Biochemist: This site on a helix-turn-helix domain protein from Bacillales mixes both kinds of charge with small hydrophobic patches. How does an antibody Fv cover the patches without burying a charge unpaired?

The target is: MNYSKLRGLRVSRKISLQEMADAIGLKTAGGYLRIETGENKLDAKHLPVIAKMFDIDLNDLTREIFFEDKVEQCSNKSYHSA

The starting Fv is: VH: EVQLVQSGAEVKKPGASVKVSCKASGYTSTNADDYWVRQAPGQGLEWIGEIFDEEGVINFNEKFKSRATLTVDTSTSTAYLELSSLRSEDTAVYYCARDEEVDYWGQGTLVTVSS VL: DIQMTQSPSSLSASVGDRVTITCKASQNVIFRLAWFQQKPGKAPKGLIRSASTLQSGVPSRFSGSGSGTDFTLTISSLQPEDFATYYCQQKNSDSDTFGQGTKVEIK

Modelled complex:
């Protein structure tokens, strides 16, 4: 899972750690922070509400967090062989 | 528990600056989001800006962006709001607040701007 | 900016009444909405965050509901200490915005 991408999406949208905790049913901001740092796992059942919070398509969120290839993060104007 | 204690009332002339402090005491959670709100006499609440996330990301109400500065001194657990180029309509009670499981609010600081 | 409009601007009620205050956003705020209580001369106090999450230490007679653009704060049985001004706040834009407030007065 790409934890730095998850944090980047949250911060760029000015969403607090406590707001994320509320969205996925955690009590504290620290509980969510442990998911964002990789200490705890993100349950996939939470992705729909997270996608809504980030105002992005669920499939795009899933691809960016779980399946994004580092090579595909390069510019569309040049490509790297996978 | 957390307490937010703000600096005392200020009287300023138009064109001056004011710097309001907000000291946190008691145990404070890391990763809380700190924000500032003001309330003019007889008026509602107006959000000024915030420092959020452990990296200190700062956002402002566009109305204040050119005149407001938010800082934190972590060694003293004190947040600061500085507002420059004061006008009479900046007369208000200024609150600091911290967003955790329970919102914590300072007692407010009256800033009066008069000629 | 997202504009927040509260209704009513004021109301009169008796102890024991059910009180409903609404807040309408000019744009979708999802569930990024908070409710605050303020008594004269005091700082605001958070009641509800994320539309429906009751803050710790807030009595269970307070509840929040709604999503998107239409939100409701309900006090199920008004108590003497609940006479105050109530504000909603949205957090779904670059700048947070408060509603204009709803004053709840004793009848």
């Amino acid at each position: 899972m790409n934890y730095s991408k998850l944090r980047g999406l949250r911060v760029s949208r000015k969403i607090s750690l406590q707001e994320m905790a509320d969205a996925i049913g955690l009590k504290t901001a620290g509980g969510y922070l442990r998911i964002e740092t990789g200490e705890n796992k993100l349950d996939a059942k939470h992705l729909p509400v997270i996608a809504k919070m980030f105002d992005i398509d669920l499939n795009d969120l899933t691809r960016e967090i779980f399946f994004e290839d580092k090579v595909e993060q390069c510019s569309n104007k040049s490509y790297h062989s996978a | 528990e957390v307490q937010l204690v703000q600096s005392g009332a200020e009287v300023k002339k138009p064109g001056a600056s004011v710097k309001v402090s907000c000291k946190a005491s008691g145990y404070t959670s890391t990763n809380a989001d700190d924000y500032w709100v003001r309330q003019a006499p007889g008026q509602g609440l107006e959000w000024i800006g915030e420092i959020f996330d452990e990296e200190g990301v700062i956002n402002f109400n566009e109305k204040f962006k050119s005149r407001a500065t938010l800082t934190v001194d972590t060694s003293t657990s004190t947040a600061y709001l500085e507002l420059s180029s004061l006008r009479s309509e900046d007369t208000a009670v200024y609150y600091c607040a911290r967003d955790e499981e329970v919102d914590y609010w300072g007692q407010g600081t009256l800033v009066t701007v008069s000629s | 900016d997202i504009q927040m409009t509260q209704s009513p601007s004021s109301l009169s009620a008796s102890v024991g009444d059910r009180v409903t205050i609404t807040c309408k956003a000019s744009q979708n705020v999802i569930f990024r909405l908070a409710w605050f209580q303020q008594k004269p001369g005091k700082a605001p106090k958070g009641l509800i965050r994320s539309a429906s999450t009751l803050q710790s230490g807030v009595p269970s007679r307070f509840s929040g509901s709604g999503s998107g653009t239409d939100f409701t704060l309900t006090i199920s049985s008004l108590q003497p200490e609940d006479f105050a001004t109530y504000y909603c706040q949205q957090k779904n834009s670059d700048s947070d915005t408060f509603g204009q407030g709803t004053k709840v007065e004793i009848k």

Structural biologist: Every structure and outcome here is a computed prediction, untested by experiment. H: and L: mark the antibody's heavy and light chains, each numbered sequentially; target residues have no prefix.

Biochemist: The first round is H:E50H/L:S93L. H:E50 forms a salt bridge with K14, and the L:S93 backbone hydrogen-bonds to that lysine. Is predicted binding preserved, improved or reduced?

Structural biologist: Greatly reduced, with no reliable pose, so the starting design remains the current lead. Histidine may pair poorly with lysine, or leucine may crowd it; the two effects can't be separated.

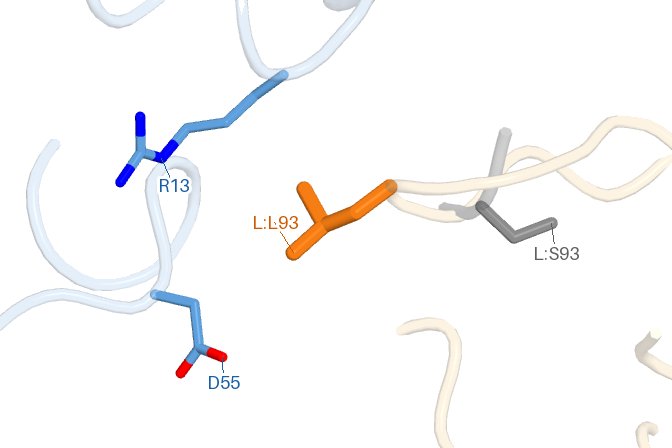
L:S93L near R13 and D55, with the old side chain gray, the new one orange and target residues blue. Here and below, any dashes link polar atoms that lie close in one sampled model; the text follows the consensus of the predictions, so the two can differ.

Biochemist: H:V57 grazes V11, while L:F31, in CDR-L1, rests against A23, V49 and M53. Could H:V57S/L:F31I boost predicted affinity?

Structural biologist: Yes, it likely does, and this becomes the current lead. H:S57 grazes K14, and L:I31 keeps A23 and M53. H:E54 gains V11, while the H:E50–K14 and H:E55–R7 salt bridges and the L:S93 hydrogen bond disappear. Smaller side chains may let the loops settle differently.

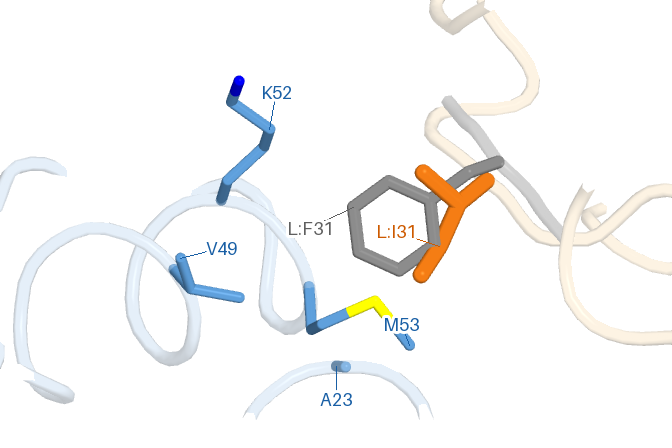
L:F31I with A23, V49, K52 and M53.

Biochemist: H:N59 lies against K14. The framework residue L:R49 contacts Q18 and pairs with D22. Does H:N59P/L:R49E raise, lower or preserve modelled binding?

Structural biologist: It lowers it sharply, leaving no trustworthy pose. Glutamate would face D22 with a like charge, and proline could distort the heavy-chain backbone.

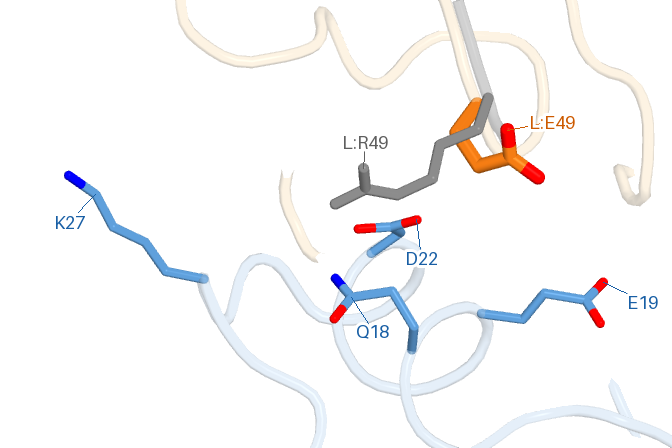
L:R49E with Q18, E19, D22 and K27.

Biochemist: H:F52, in CDR-H2, covers V11, K14 and I15, and H:E101 touches Q18. How does predicted binding fare after H:F52W/H:E101I?

Structural biologist: It is reduced. H:W52 trades V11 for S16, H:I101 only brushes Q18, and L:R32 loses its contact with M53. The larger ring may fit less well, or isoleucine may suit the polar Q18 poorly.

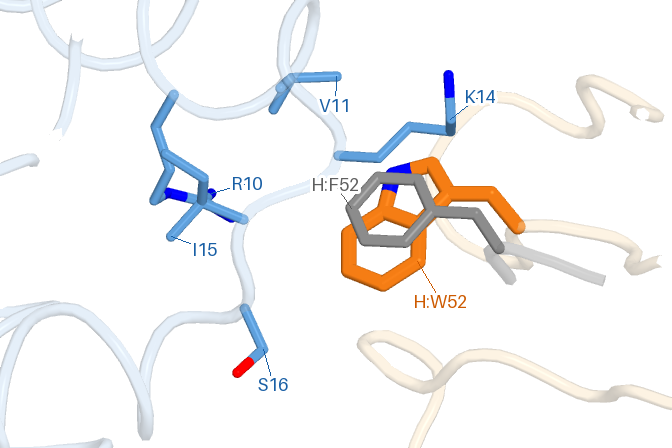
H:F52W with R10, V11, K14, I15 and S16.

Biochemist: Next is H:F52D/L:I31F/L:R32E/L:K91E. H:F52 and L:I31 sit on their hydrophobic patches, and L:K91 skims E19. L:R32 pairs with E19, hydrogen-bonds to the K14 backbone and lies against I15 and M53. Could this boost computed affinity?

Structural biologist: No, it likely falls steeply, and no dependable pose emerges. Two new glutamates near E19 suggest repulsion, though four substitutions blur the cause.

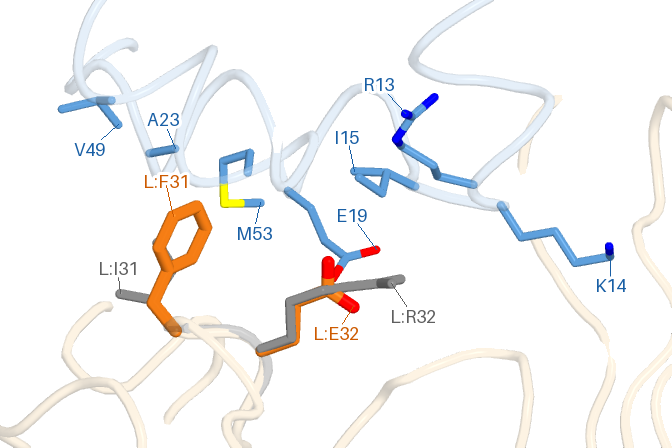
L:R32E and L:I31F overlaid on the current lead's pose, with K14, E19, A23 and M53 among the target residues.

Biochemist: H:F52E/H:N59Y replaces the ring over V11, K14 and I15 and the asparagine against K14. Does it raise, lower or preserve predicted binding?

Structural biologist: It roughly preserves it, so the current lead stays. H:E52 makes no lasting contact, H:Y59 lies against K14, and H:E54 leaves V11. H:E55 regains R7, and the L:S93 and L:D94 backbones hydrogen-bond to K14. Those gains may offset the lost ring.

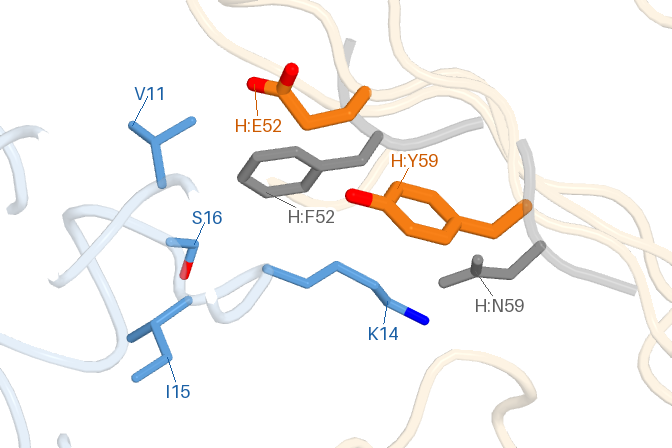
H:F52E and H:N59Y with V11, K14, I15 and S16.

Biochemist: L:I31F/L:R32Q changes the isoleucine on A23 and M53 and the arginine linking E19 with the K14 backbone. Is modelled binding preserved, improved or reduced?

Structural biologist: Greatly reduced, without a credible pose. The starting design accommodates L:F31, so I suspect the arginine's loss: glutamine can donate hydrogen bonds but cannot balance E19's charge.

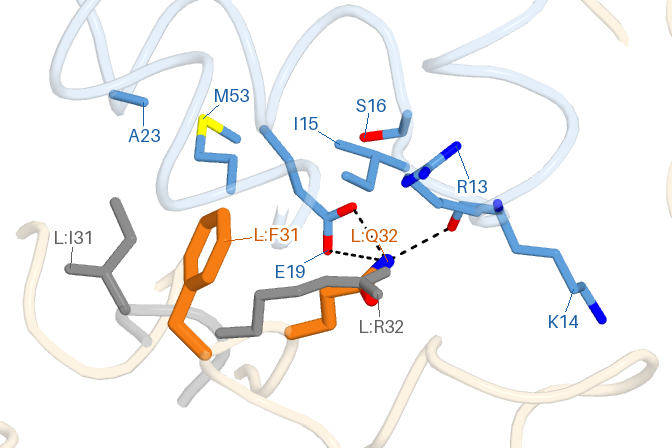
L:R32Q and L:I31F with target residues including K14, E19, A23 and M53.

Biochemist: Could H:F52N/L:R32I boost predicted affinity? It replaces the ring on V11 and the arginine that contacts E19, K14, I15 and M53.

Structural biologist: No, it likely drops a long way, and the pose is uncertain. Isoleucine offers hydrophobic surface but neither charge nor a side-chain hydrogen bond. Losing the ring may contribute too.

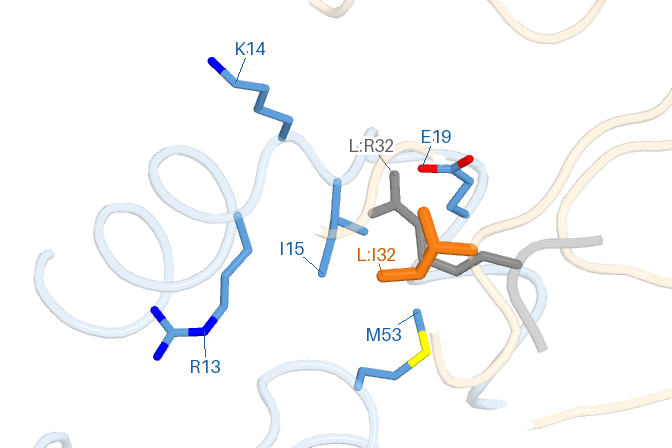
L:R32I with R13, K14, I15, E19 and M53.

Biochemist: L:I30 rests on K52 and M53, L:I31 on A23 and M53, and L:R32 and L:R49 pair with E19 and D22. Does L:I30Q/L:I31R/L:R32L/L:R49T raise, lower or preserve computed binding?

Structural biologist: It lowers it severely, with no convincing placement. Both acids lose their arginine partners while polar side chains take over the M53 patch, and either could be responsible.

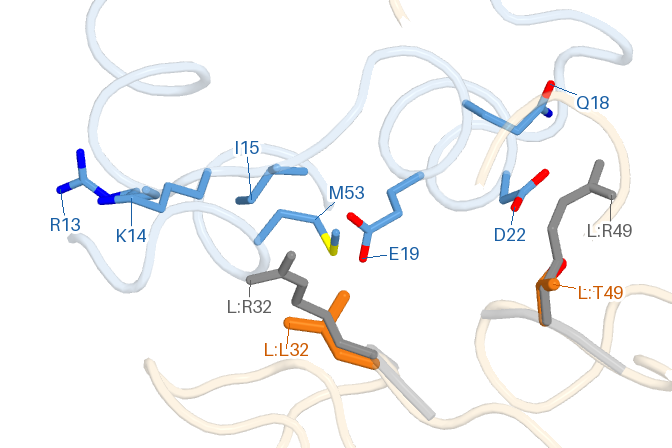
L:R32L and L:R49T overlaid on the current lead's pose, with Q18, E19, D22 and M53 among the target residues.

Biochemist: In the current lead, H:E55 touches V11 and pairs with K14, and L:I30 meets K52 and M53. What happens to predicted binding with H:E55N/L:I30V?

Structural biologist: It improves, making this the current lead. H:N55 keeps V11 without the salt bridge, and L:V30 keeps both neighbors. The contacts don't explain the gain, though thinning the acidic cluster in CDR-H2 might help.

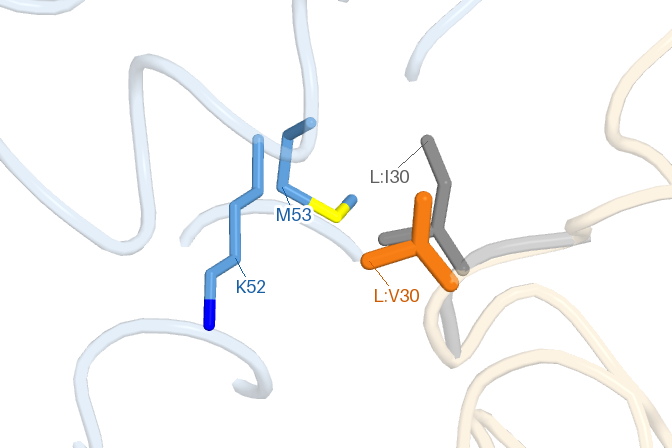
L:I30V with K52 and M53.

Biochemist: Now H:F52 spans V11, K14, I15 and S16, and L:V30 meets K52 and M53. L:R32 holds E19 and the R13 and K14 backbones, and the L:S93 backbone again bonds to K14. Could H:F52Y/L:V30L/L:R32S/L:S93A boost modelled affinity?

Structural biologist: No, it likely weakens greatly, leaving no reliable pose. Three substitutions are chemically mild, so suspicion falls on L:R32S, which is too short and uncharged to replace arginine's links.

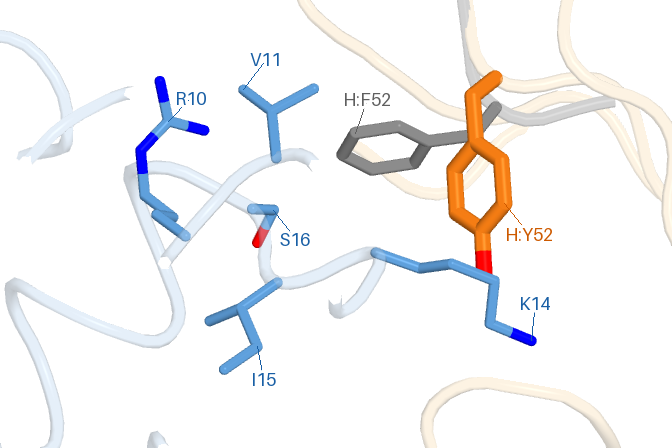
H:F52Y overlaid on the current lead's pose, with R10, V11, K14, I15 and S16.

Biochemist: L:T53 touches D22, whereas H:D99, L:S52 and L:N92 have no consistent target contact. Does H:D99Y/L:S52T/L:T53I/L:N92W raise, lower or preserve predicted binding?

Structural biologist: It raises it, and all four carry into the current lead. H:Y99, in CDR-H3, lies against E19, and L:W92, in CDR-L3, reaches M53 and D55. L:I53 stays on D22, and L:T52 remains out of contact. The aromatics plausibly enlarge the interface, but neither is tested alone.

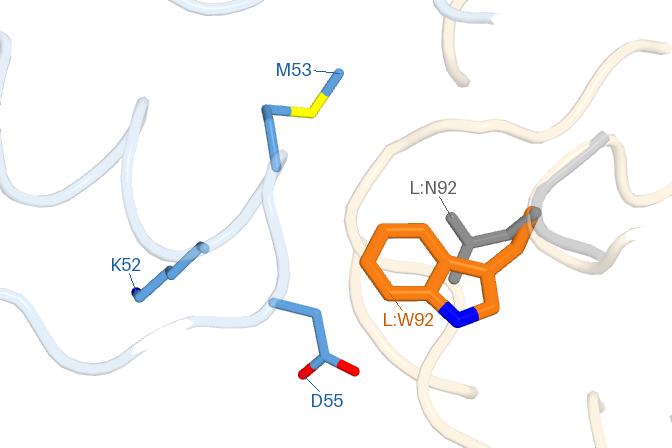
L:N92W with K52, M53 and D55.

Biochemist: H:F52 covers V11, K14 and I15. H:E54 touches V11 and pairs with R7 and R10, though it sits near E36. L:I31 contacts D22, A23 and M53, and L:R49 holds Q18 and D22. Is computed binding preserved, improved or reduced following H:F52Q/H:E54Y/L:I31F/L:R49S?

Structural biologist: Greatly reduced, and the pose can't be trusted. Removing salt bridges on both chains probably outweighs any relief of repulsion from E36.

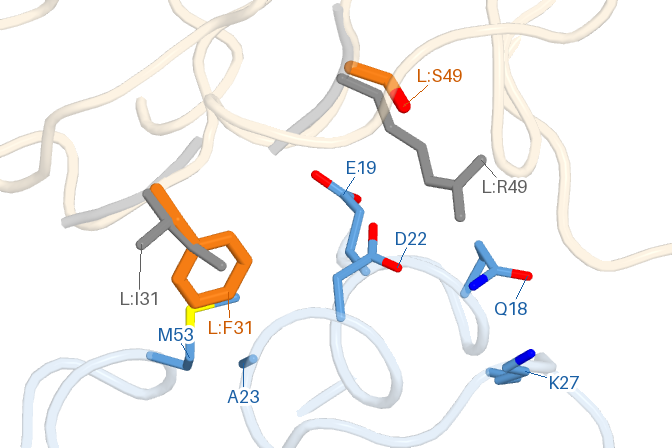
L:I31F and L:R49S overlaid on the current lead's pose, with Q18, D22, A23 and M53 among the target residues.

Biochemist: L:S50, in CDR-L2, hydrogen-bonds to D22, and H:F52 still covers V11, K14 and I15. Could H:F52R/L:S50R boost predicted affinity?

Structural biologist: No, it likely falls sharply, with no dependable pose. H:R52 would bring positive charge beside K14, and L:R50 may be too bulky for serine's place against D22.

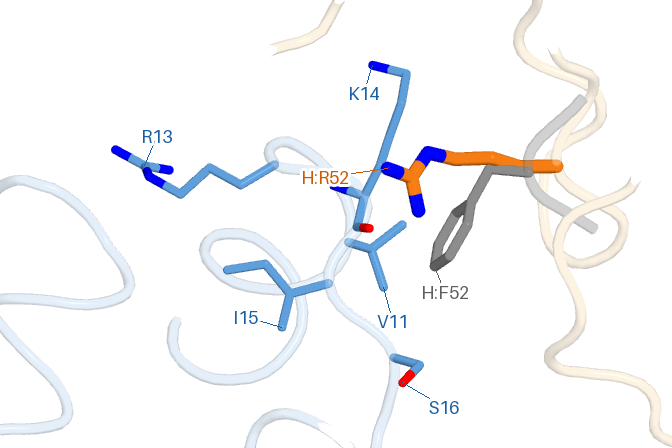
H:F52R overlaid on the current lead's pose, with V11, R13, K14, I15 and S16.

Biochemist: In CDR-H3, H:E100 skims S16 and Q18, and H:V102 has no stable contact. Does H:E100D/H:V102N raise, lower or preserve modelled binding?

Structural biologist: It more or less preserves it, and the current lead stays. H:D100 skims the same residues and H:N102 makes no lasting contact, so both positions seem peripheral.

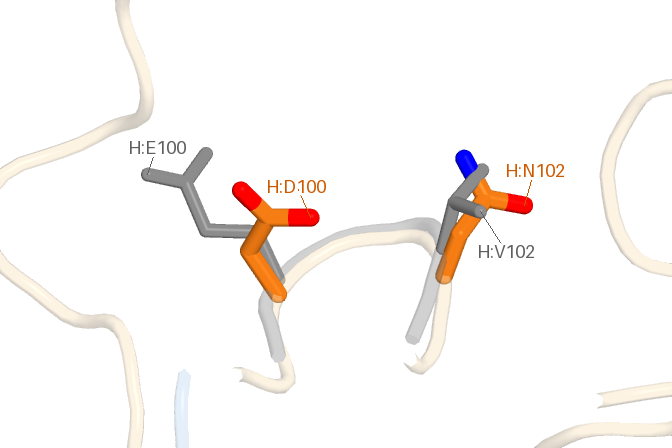
H:E100D and H:V102N, with no target residue close enough to be drawn.

Biochemist: Which design is best overall?

Structural biologist: The one carrying H:E55N/H:V57S/H:D99Y and L:I30V/L:F31I/L:S52T/L:T53I/L:N92W. It is predicted to bind far better than the start, with a confidently modelled interface.

Its sequence is: VH: EVQLVQSGAEVKKPGASVKVSCKASGYTSTNADDYWVRQAPGQGLEWIGEIFDENGSINFNEKFKSRATLTVDTSTSTAYLELSSLRSEDTAVYYCARYEEVDYWGQGTLVTVSS VL: DIQMTQSPSSLSASVGDRVTITCKASQNVVIRLAWFQQKPGKAPKGLIRSATILQSGVPSRFSGSGSGTDFTLTISSLQPEDFATYYCQQKWSDSDTFGQGTKVEIK

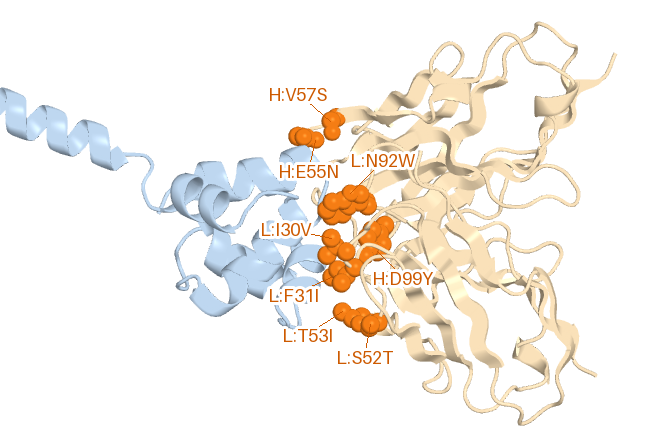
The final complex, with the target pale blue, the binder pale orange and side chains that differ from the start as orange spheres.

Biochemist: So what does this target want from a binder?

Structural biologist: The predictions favor arginines at L:32 and L:49, facing E19 and D22, with a small hydrogen-bonding residue at L:50. Every variant replacing either arginine fares far worse, although always alongside other substitutions. In the best design, acids answer the basic residues: H:E54 pairs with R7 and R10, and L:D94 with K14.

Around M53 and A23, the predictions favor compact aliphatic residues at L:30 and L:31, with aromatics at L:92 and H:99 extending coverage to D55 and E19. Phenylalanine suits H:52 over V11 and I15, though glutamate is tolerated there together with H:N59Y. Avoid stripping E19 or D22 of their partners, placing like charges beside them or K14, and making the residues over M53 polar.